Researcher: The target is a DUF222 domain-containing protein from Microbacteriaceae.

Target sequence: MESAIEWGTVPPTLLAALTTLAKKAKKDAEHLSRIRWPKGPADVQDELRAAISDAHKISKAGTELRAVLSAYAHRVHEPRPVISDLARAQDTGSQGFIRRYSDATLAAVQQLMSDSPDIETVRAGIPSLSLYDLRDLGGPVGDAAQRRIAADEGARGDL

Starting minibinder: SIMAFLRYLIRKLESGEMSAIEVAKALYDYLKENPEEVKAVPNDAADNLIAIKVRIRRILNGEADEDDNFDDIIDDVKDLL

Computed backbone of the complex, before any changes:
């Protein structure tokens, strides 16, 4: 039981990224808990779009959390957890478990732990983490994110 | 562009040149004055910008509850970047 999930052995940057994704989903759910029924024609469309956006962001963050955890557990963590146990935690078989993350997500997980991370790779694999989220993670990832923020402010790149 | 404006606002906030309230008001006015720019961004970004506008309006009109605050607005803006 202890070998399947040992948060003390998870790299701090990865743990912080997971915590950030979870906190973002929590905040979006809190916004939805305060939704008002639209009552008049003014701003009804905007109110509905805002609520749907919050629900979409919750779903996206949950999918990304599951993918990051699955990729880390399956391909990165040592010793490797038992794949059938990981699959059961998601109500799926071993083949279904492998499909719960992409190569992009795995690459992002690997970059979060790198001494020289490629920020674009992280953002491609975990798109709900903004540049400011990544800066707040600190370390090499945070430094790379800060350099990108500064470049965006000064250079007006093609992005 | 609106993304450039968002980066400008965050820079002003983090430098202390603007407060969160001032940033939120500037963003609200910009979104109201430039609806075409909101329509020009990808749908996910457009929906997020509309959600931000709604939340700012609630706070400015005294319609917000205890959990609505300008720091959450700033976090929402950062999520677009």
């Amino acid at each position: 039981m202890e070998s399947a999930i040992e948060w003390g052995t998870v790299p701090p940057t990865l743990l912080a990224a997971l915590t950030t994704l979870a906190k973002k989903a929590k905040k979006d759910a809190e916004h939805l808990s305060r939704i008002r029924w639209p009552k008049g024609p003014a701003d009804v469309q905007d109110e509905l779009r805002a609520a749907i956006s919050d629900a979409h962001k919750i779903s996206k963050a949950g999918t990304e959390l599951r993918a990051v955890l699955s990729a880390y557990a399956h391909r990165v963590h040592e010793p490797r957890p038992v794949i059938s146990d990981l699959a059961r935690a998601q109500d799926t078989g071993s083949q279904g478990f492998i499909r719960r993350y992409s190569d992009a997500t795995l690459a992002a997980v690997q970059q979060l732990m790198s001494d020289s991370p490629d920020i674009e790779t992280v953002r491609a694999g975990i798109p709900s983490l903004s540049l400011y989220d990544l800066r707040d993670l600190g370390g090499p990832v945070g430094d790379a994110a800060q350099r990108r923020i500064a470049a965006d402010e000064g250079a007006r790149g093609d992005l | 562009s609106i993304m450039a404006f968002l980066r400008y606002l965050i820079r002003k906030l983090e430098s202390g040149e603007m407060s969160a309230i001032e940033v939120a008001k500037a963003l609200y006015d910009y979104l109201k004055e430039n609806p075409e720019e909101v329509k020009a961004v990808p749908n996910d970004a457009a929906d997020n910008l509309i959600a931000i506008k709604v939340r700012i309006r609630r706070i400015l009109n005294g319609e917000a509850d205890e959990d609505d605050n300008f720091d959450d607005i700033i976090d929402d803006v950062k999520d677009l970047l």

Modeller: All structures and outcomes here are computed predictions, unverified by measurement.

Researcher: Does the variant with E14L and D67N show enhanced affinity over the starting design?

Modeller: No, predicted affinity is diminished, so the start remains the parent. The binder's E14, in helix 1, forms a salt bridge with target R135, which leucine only grazes. In a binder loop, N67 trades aspartate's salt bridge with target R34 for a hydrogen bond and also meets H31. Losing either charge could be responsible.

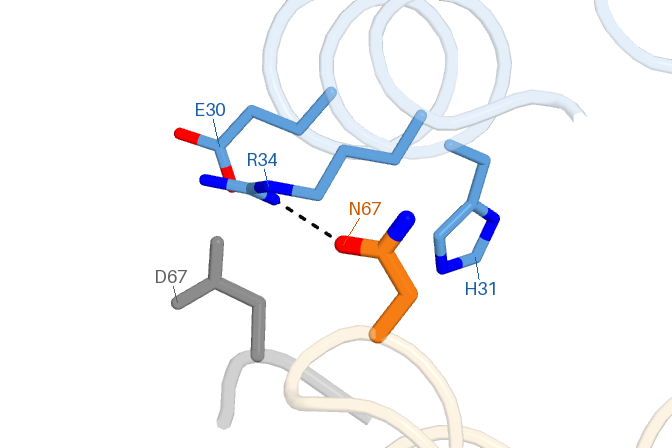
D67N beside target E30, H31 and R34, with the old side chain gray, the new one orange and target residues blue. Dashes in these pictures mark polar contacts in a single prediction; a bond that most other predictions lack is treated as absent in the text.

Researcher: Choose one label for D65E with K78Y: beneficial, detrimental or neutral.

Modeller: Detrimental, as modelled. The longer E65 moves that loop's salt bridge from target R34 to R36. In helix 5, tyrosine keeps K78's contacts with target S130 and Y132 while removing a positive charge near R135. That looks helpful, so the contacts don't readily explain the loss.

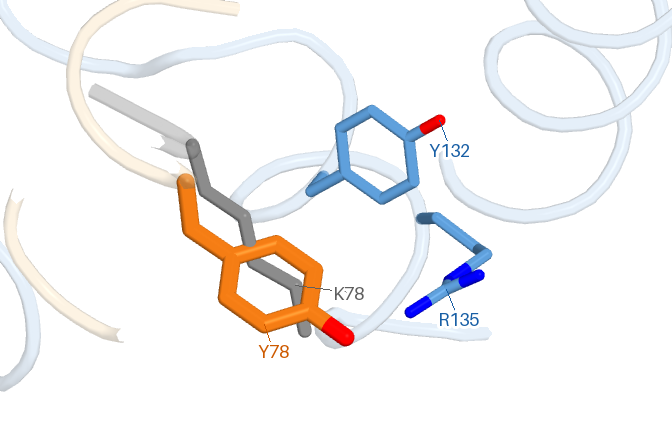
K78Y beside target Y132 and R135.

Researcher: Say we engineer in A4V, K78Y and D79E. Gain, loss or no real change?

Modeller: A large predicted loss. V4 adds contact with target R156, but Y78 lacks the backbone hydrogen bond to S130. E79 keeps its salt bridge with target K24 and adds K57, while approaching the negative D28. Binder R7 and R11 also lose their contacts. No single swap can be blamed.

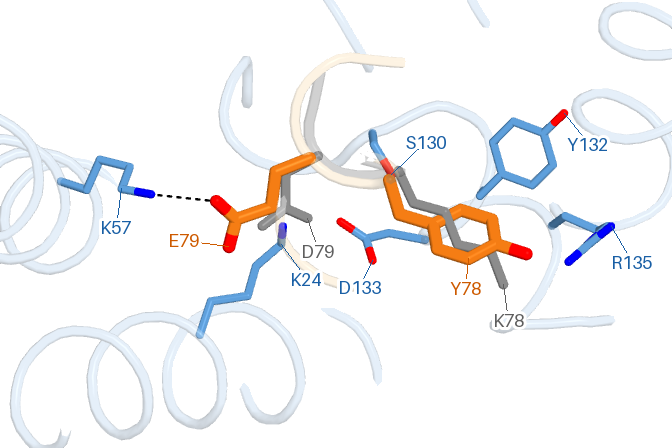
D79E and K78Y among target K24, K57, S130, Y132, D133 and R135.

Researcher: Is R11A a gain or a loss for binding?

Modeller: Seemingly neither; the prediction is a wash, and the parent stays. Arginine and alanine both rest against target E153 from helix 1, suggesting that the long, charged side chain adds little here.

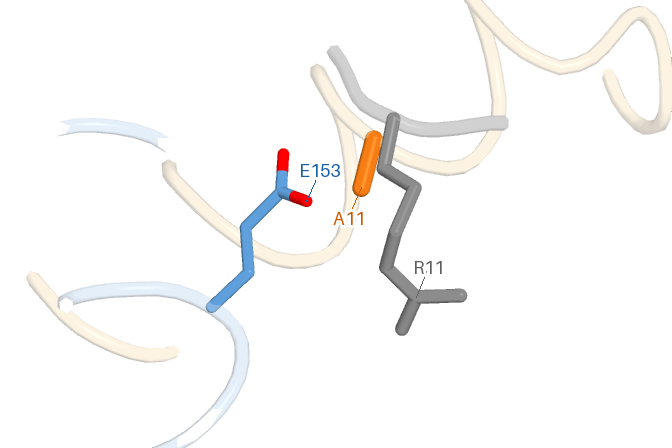
R11A beside target E153.

Researcher: How does the variant with D68Y, D79H and L81M fare against the parent?

Modeller: It is predicted to fare about equally, and isn't kept. Y68 gives up a salt bridge with target R34 to lie against H31. H79 hydrogen-bonds to target K24 in place of a salt bridge, and removes a negative charge near D133. At the binder's tip, M81 preserves leucine's contact with target Y132 and backbone hydrogen bond to R123. Gains and losses may cancel.

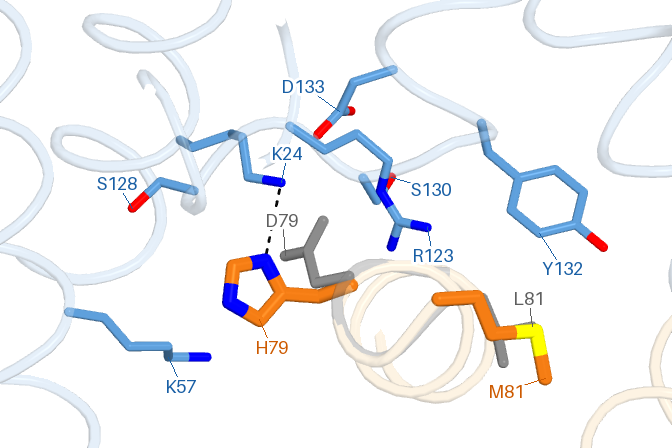
L81M and D79H among target K24, K57, R123, S128, S130, Y132 and D133.

Researcher: Evaluate K53Q with D75E.

Modeller: It probably matches the parent in the model, so the parent stays. Q53, in helix 4, loses lysine's salt bridge with target D46. E75 loses the one with target K27 and sits near the negative D133. Binder D76 takes over K27, which may compensate.

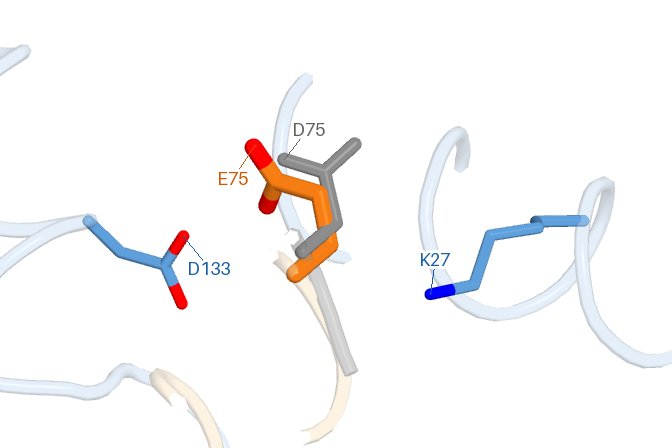
D75E beside target K27 and D133.

Researcher: Do E14Q and A46L enhance affinity?

Modeller: No, computed affinity is diminished. Binder L46 makes fuller contact with target R49 than alanine does, but uncharged Q14 cannot keep the salt bridge to R135, and binder R7 and R11 lose their contacts. Together with E14L, this suggests the charge at 14 matters, though neither swap comes alone.

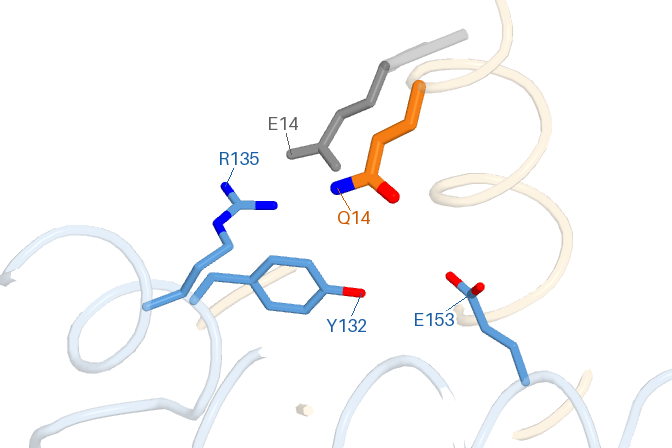
E14Q beside target Y132, R135 and E153.

Researcher: Which label fits L6I, I50A and I74L together?

Modeller: Detrimental, by prediction. Binder positions 6 and 74 have no lasting hold on the target, before or after. In helix 4, I50 lies against target D46 and R49, whereas alanine reaches only R49, and binder K53 loses its bridge to D46. Lost bulk at 50 is a plausible cause, though the other swaps could disturb the binder's own packing.

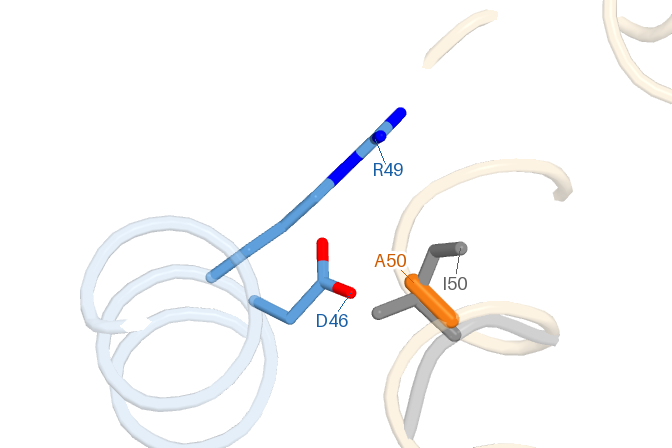
I50A beside target D46 and R49.

Researcher: Say we introduce D44E and R58N. What happens to binding?

Modeller: A predicted gain, and this variant becomes the parent. Both sit in helix 4. D44 makes no lasting contact, but the longer glutamate lies against target H56, hydrogen-bonds to it and forms a salt bridge with K60. N58 holds target E47 by a hydrogen bond instead of a salt bridge, and removes a positive charge near R36. Either swap, or both, could account for it.

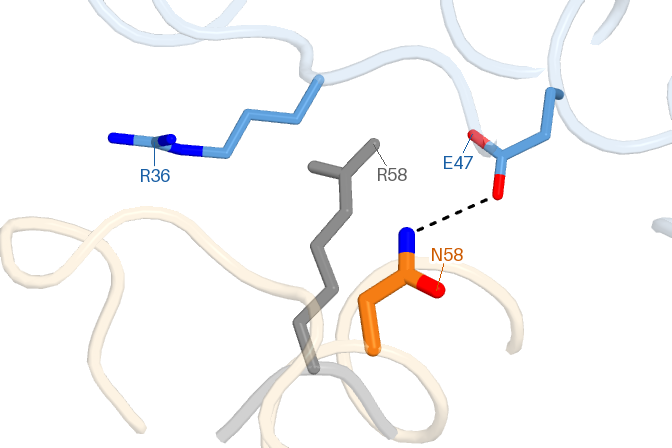
R58N beside target R36 and E47.

Researcher: Are D47H, D72S and L81Q a gain or a loss?

Modeller: Seemingly a large loss in predicted binding. Binder D47 pairs with target R49, and D72 with target K27; histidine and serine give up those salt bridges. Q81 keeps leucine's contacts, though it sets a polar group against the ring of target Y132. The missing charges offer the clearest explanation, without proving it.

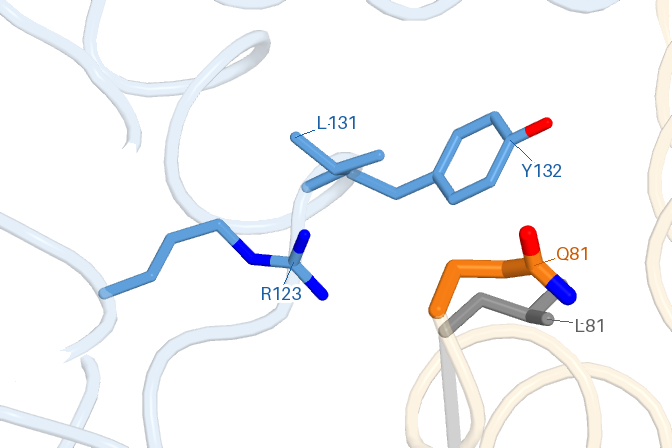
L81Q beside target R123, L131 and Y132.

Researcher: How does A4V with E14D fare?

Modeller: It fares worse in the prediction. In this parent A4 rests against target R156, which valine only brushes. D14 retains the salt bridge to target R135, while binder E44 loses its snug contact with H56. Keeping the charge at 14 doesn't secure the outcome; the shorter side chain or the valine may be the problem.

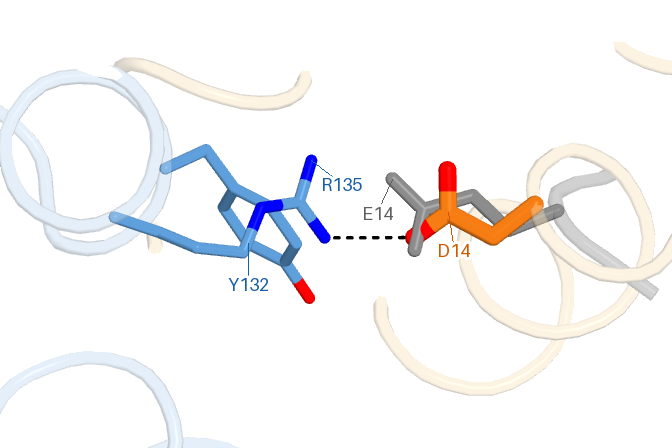
E14D beside target Y132 and R135.

Researcher: Evaluate R57Y with L81K.

Modeller: It probably underperforms the parent, by a wide computed margin. Binder R57 forms a salt bridge with target E47, while tyrosine finds no stable partner. K81 loses both the contact with target Y132 and the backbone hydrogen bond to R123. Binder E44 also lets go of H56, so the disruption seems to spread.

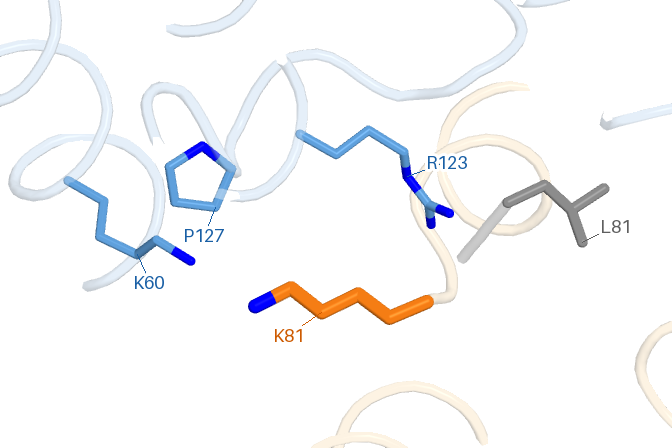
L81K near target K60, R123 and P127, with the old binder laid onto the new pose.

Researcher: Does the variant with A4S, R11A and D68E show enhanced affinity?

Modeller: No, modelled affinity is diminished. S4 gains a backbone hydrogen bond with target R156, A11 rests against E153, and E68 keeps the salt bridge with R34. These contacts don't explain the decline, although elsewhere binder N58 loses its hydrogen bond to target E47.

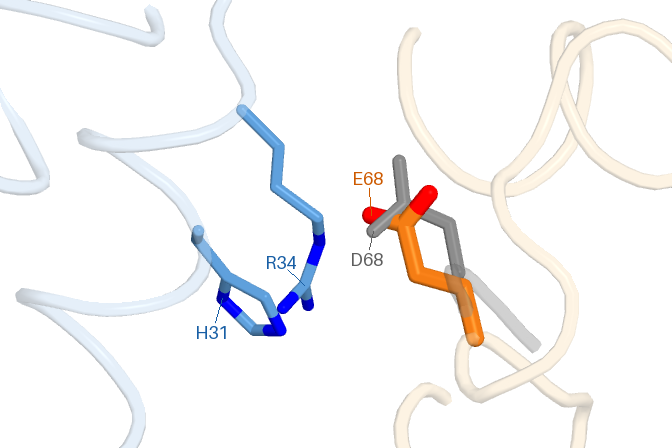
D68E beside target H31 and R34.

Researcher: Is I50H beneficial, detrimental or neutral?

Modeller: Beneficial, as predicted, making this the new parent. Histidine keeps isoleucine's contacts with target D46 and R49, reaches target A50, and hydrogen-bonds to the backbone of D46. Binder R57 gains a salt bridge with D46 too. This swap comes alone, so it earns the credit, probably because its ring supplies both bulk and a polar group on a charged surface.

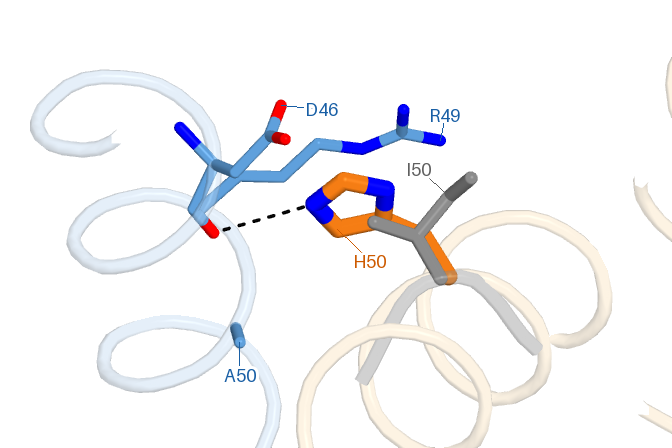
I50H beside target D46, R49 and A50.

Researcher: Say we add S1D, F5Y and N48Q. Gain, loss or no real change?

Modeller: A computed gain, so this variant becomes the parent. Binder positions 1 and 5 make no lasting target contact in either form. In helix 4, N48 hydrogen-bonds to target S53, whereas the longer glutamine lies against target K57. That is the visible change, but the other swaps might help indirectly, and the contacts don't settle it.

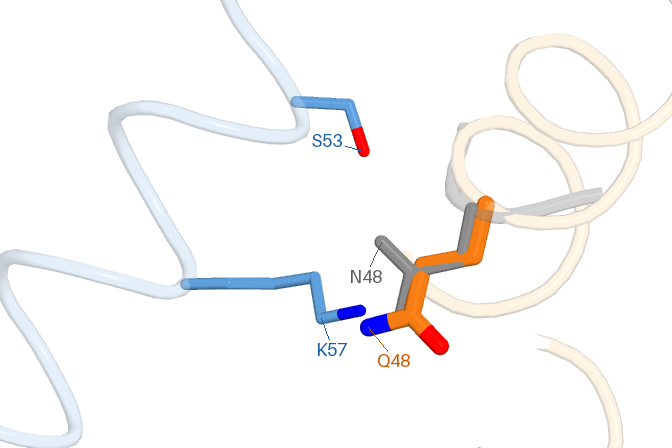
N48Q beside target S53 and K57.

Researcher: Are R7P, D47N and L81K a gain or a loss?

Modeller: Seemingly a large loss, on the prediction. P7 gives up arginine's contact with target D152, and proline may distort helix 1. N47 reduces the salt bridge with target R49 to a hydrogen bond. K81 leaves target Y132 and R123 for P127, bringing its positive charge near K60. Binder E44 and Q48 also lose contacts. Any of these swaps could contribute.

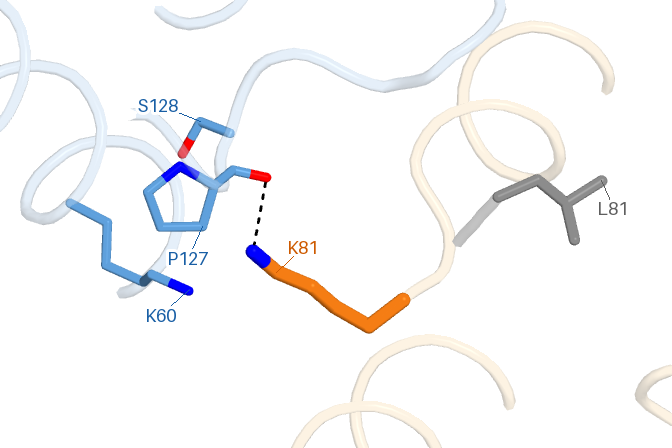
L81K near target K60, P127 and S128, with the old binder laid onto the new pose.

Researcher: How does the variant with H50I, N58R and D68E fare?

Modeller: It is predicted to fare worse, and the parent stays. Binder I50 loses the hydrogen bond to target D46's backbone and the contact with target A50, undoing the earlier gain. R58 restores a salt bridge with target E47. E68 still meets target R34, but loses both that salt bridge and a hydrogen bond to H31. The result fits a preference for histidine at 50, without isolating it.

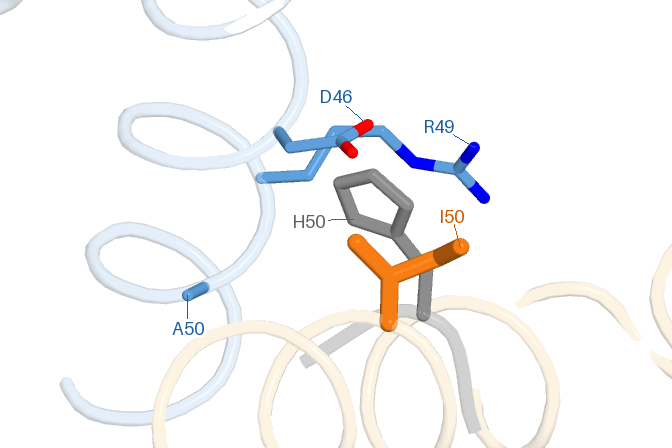
H50I beside target D46, R49 and A50.

Researcher: Which design is best overall?

Modeller: The current parent, carrying S1D, F5Y, D44E, N48Q, I50H and R58N. It is predicted to bind far better than the start, with a confidently modelled interface.

Final sequence: DIMAYLRYLIRKLESGEMSAIEVAKALYDYLKENPEEVKAVPNEAADQLHAIKVRIRNILNGEADEDDNFDDIIDDVKDLL

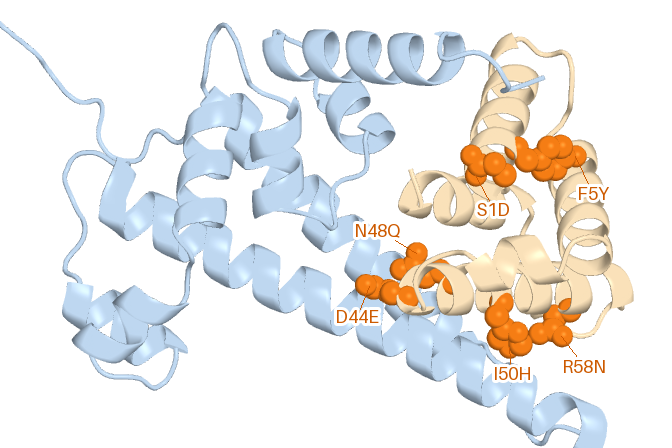
The final complex, with the target pale blue, the binder pale orange and side chains that differ from the start as orange spheres.

Researcher: What does this target want from a binder?

Modeller: The predictions favor a helix 4 with well-matched polar side chains. The firmest evidence is for histidine at binder position 50, against target D46, R49 and A50. Support from combined swaps favors E44 reaching target H56 and K60, D47 pairing with target R49, Q48 against target K57, R57 facing target D43 and D46, and N58 hydrogen-bonding to target E47.

Around that helix, they favor glutamate at binder 14 for target R135, aspartates in the loop and helix 5 facing target R34, K27 and K24, and a hydrophobic residue at binder 81 against target Y132. Binder positions 11 and 53 appear more tolerant.

They argue against removing the negative charge at binder 14 or 47, shrinking 50, or placing lysine or glutamine at 81, though these swaps always come with others. Lengthening an acidic side chain is no general remedy: it accompanies a predicted gain at 44, where it reaches new partners, but none at 65, 68, 75 or 79.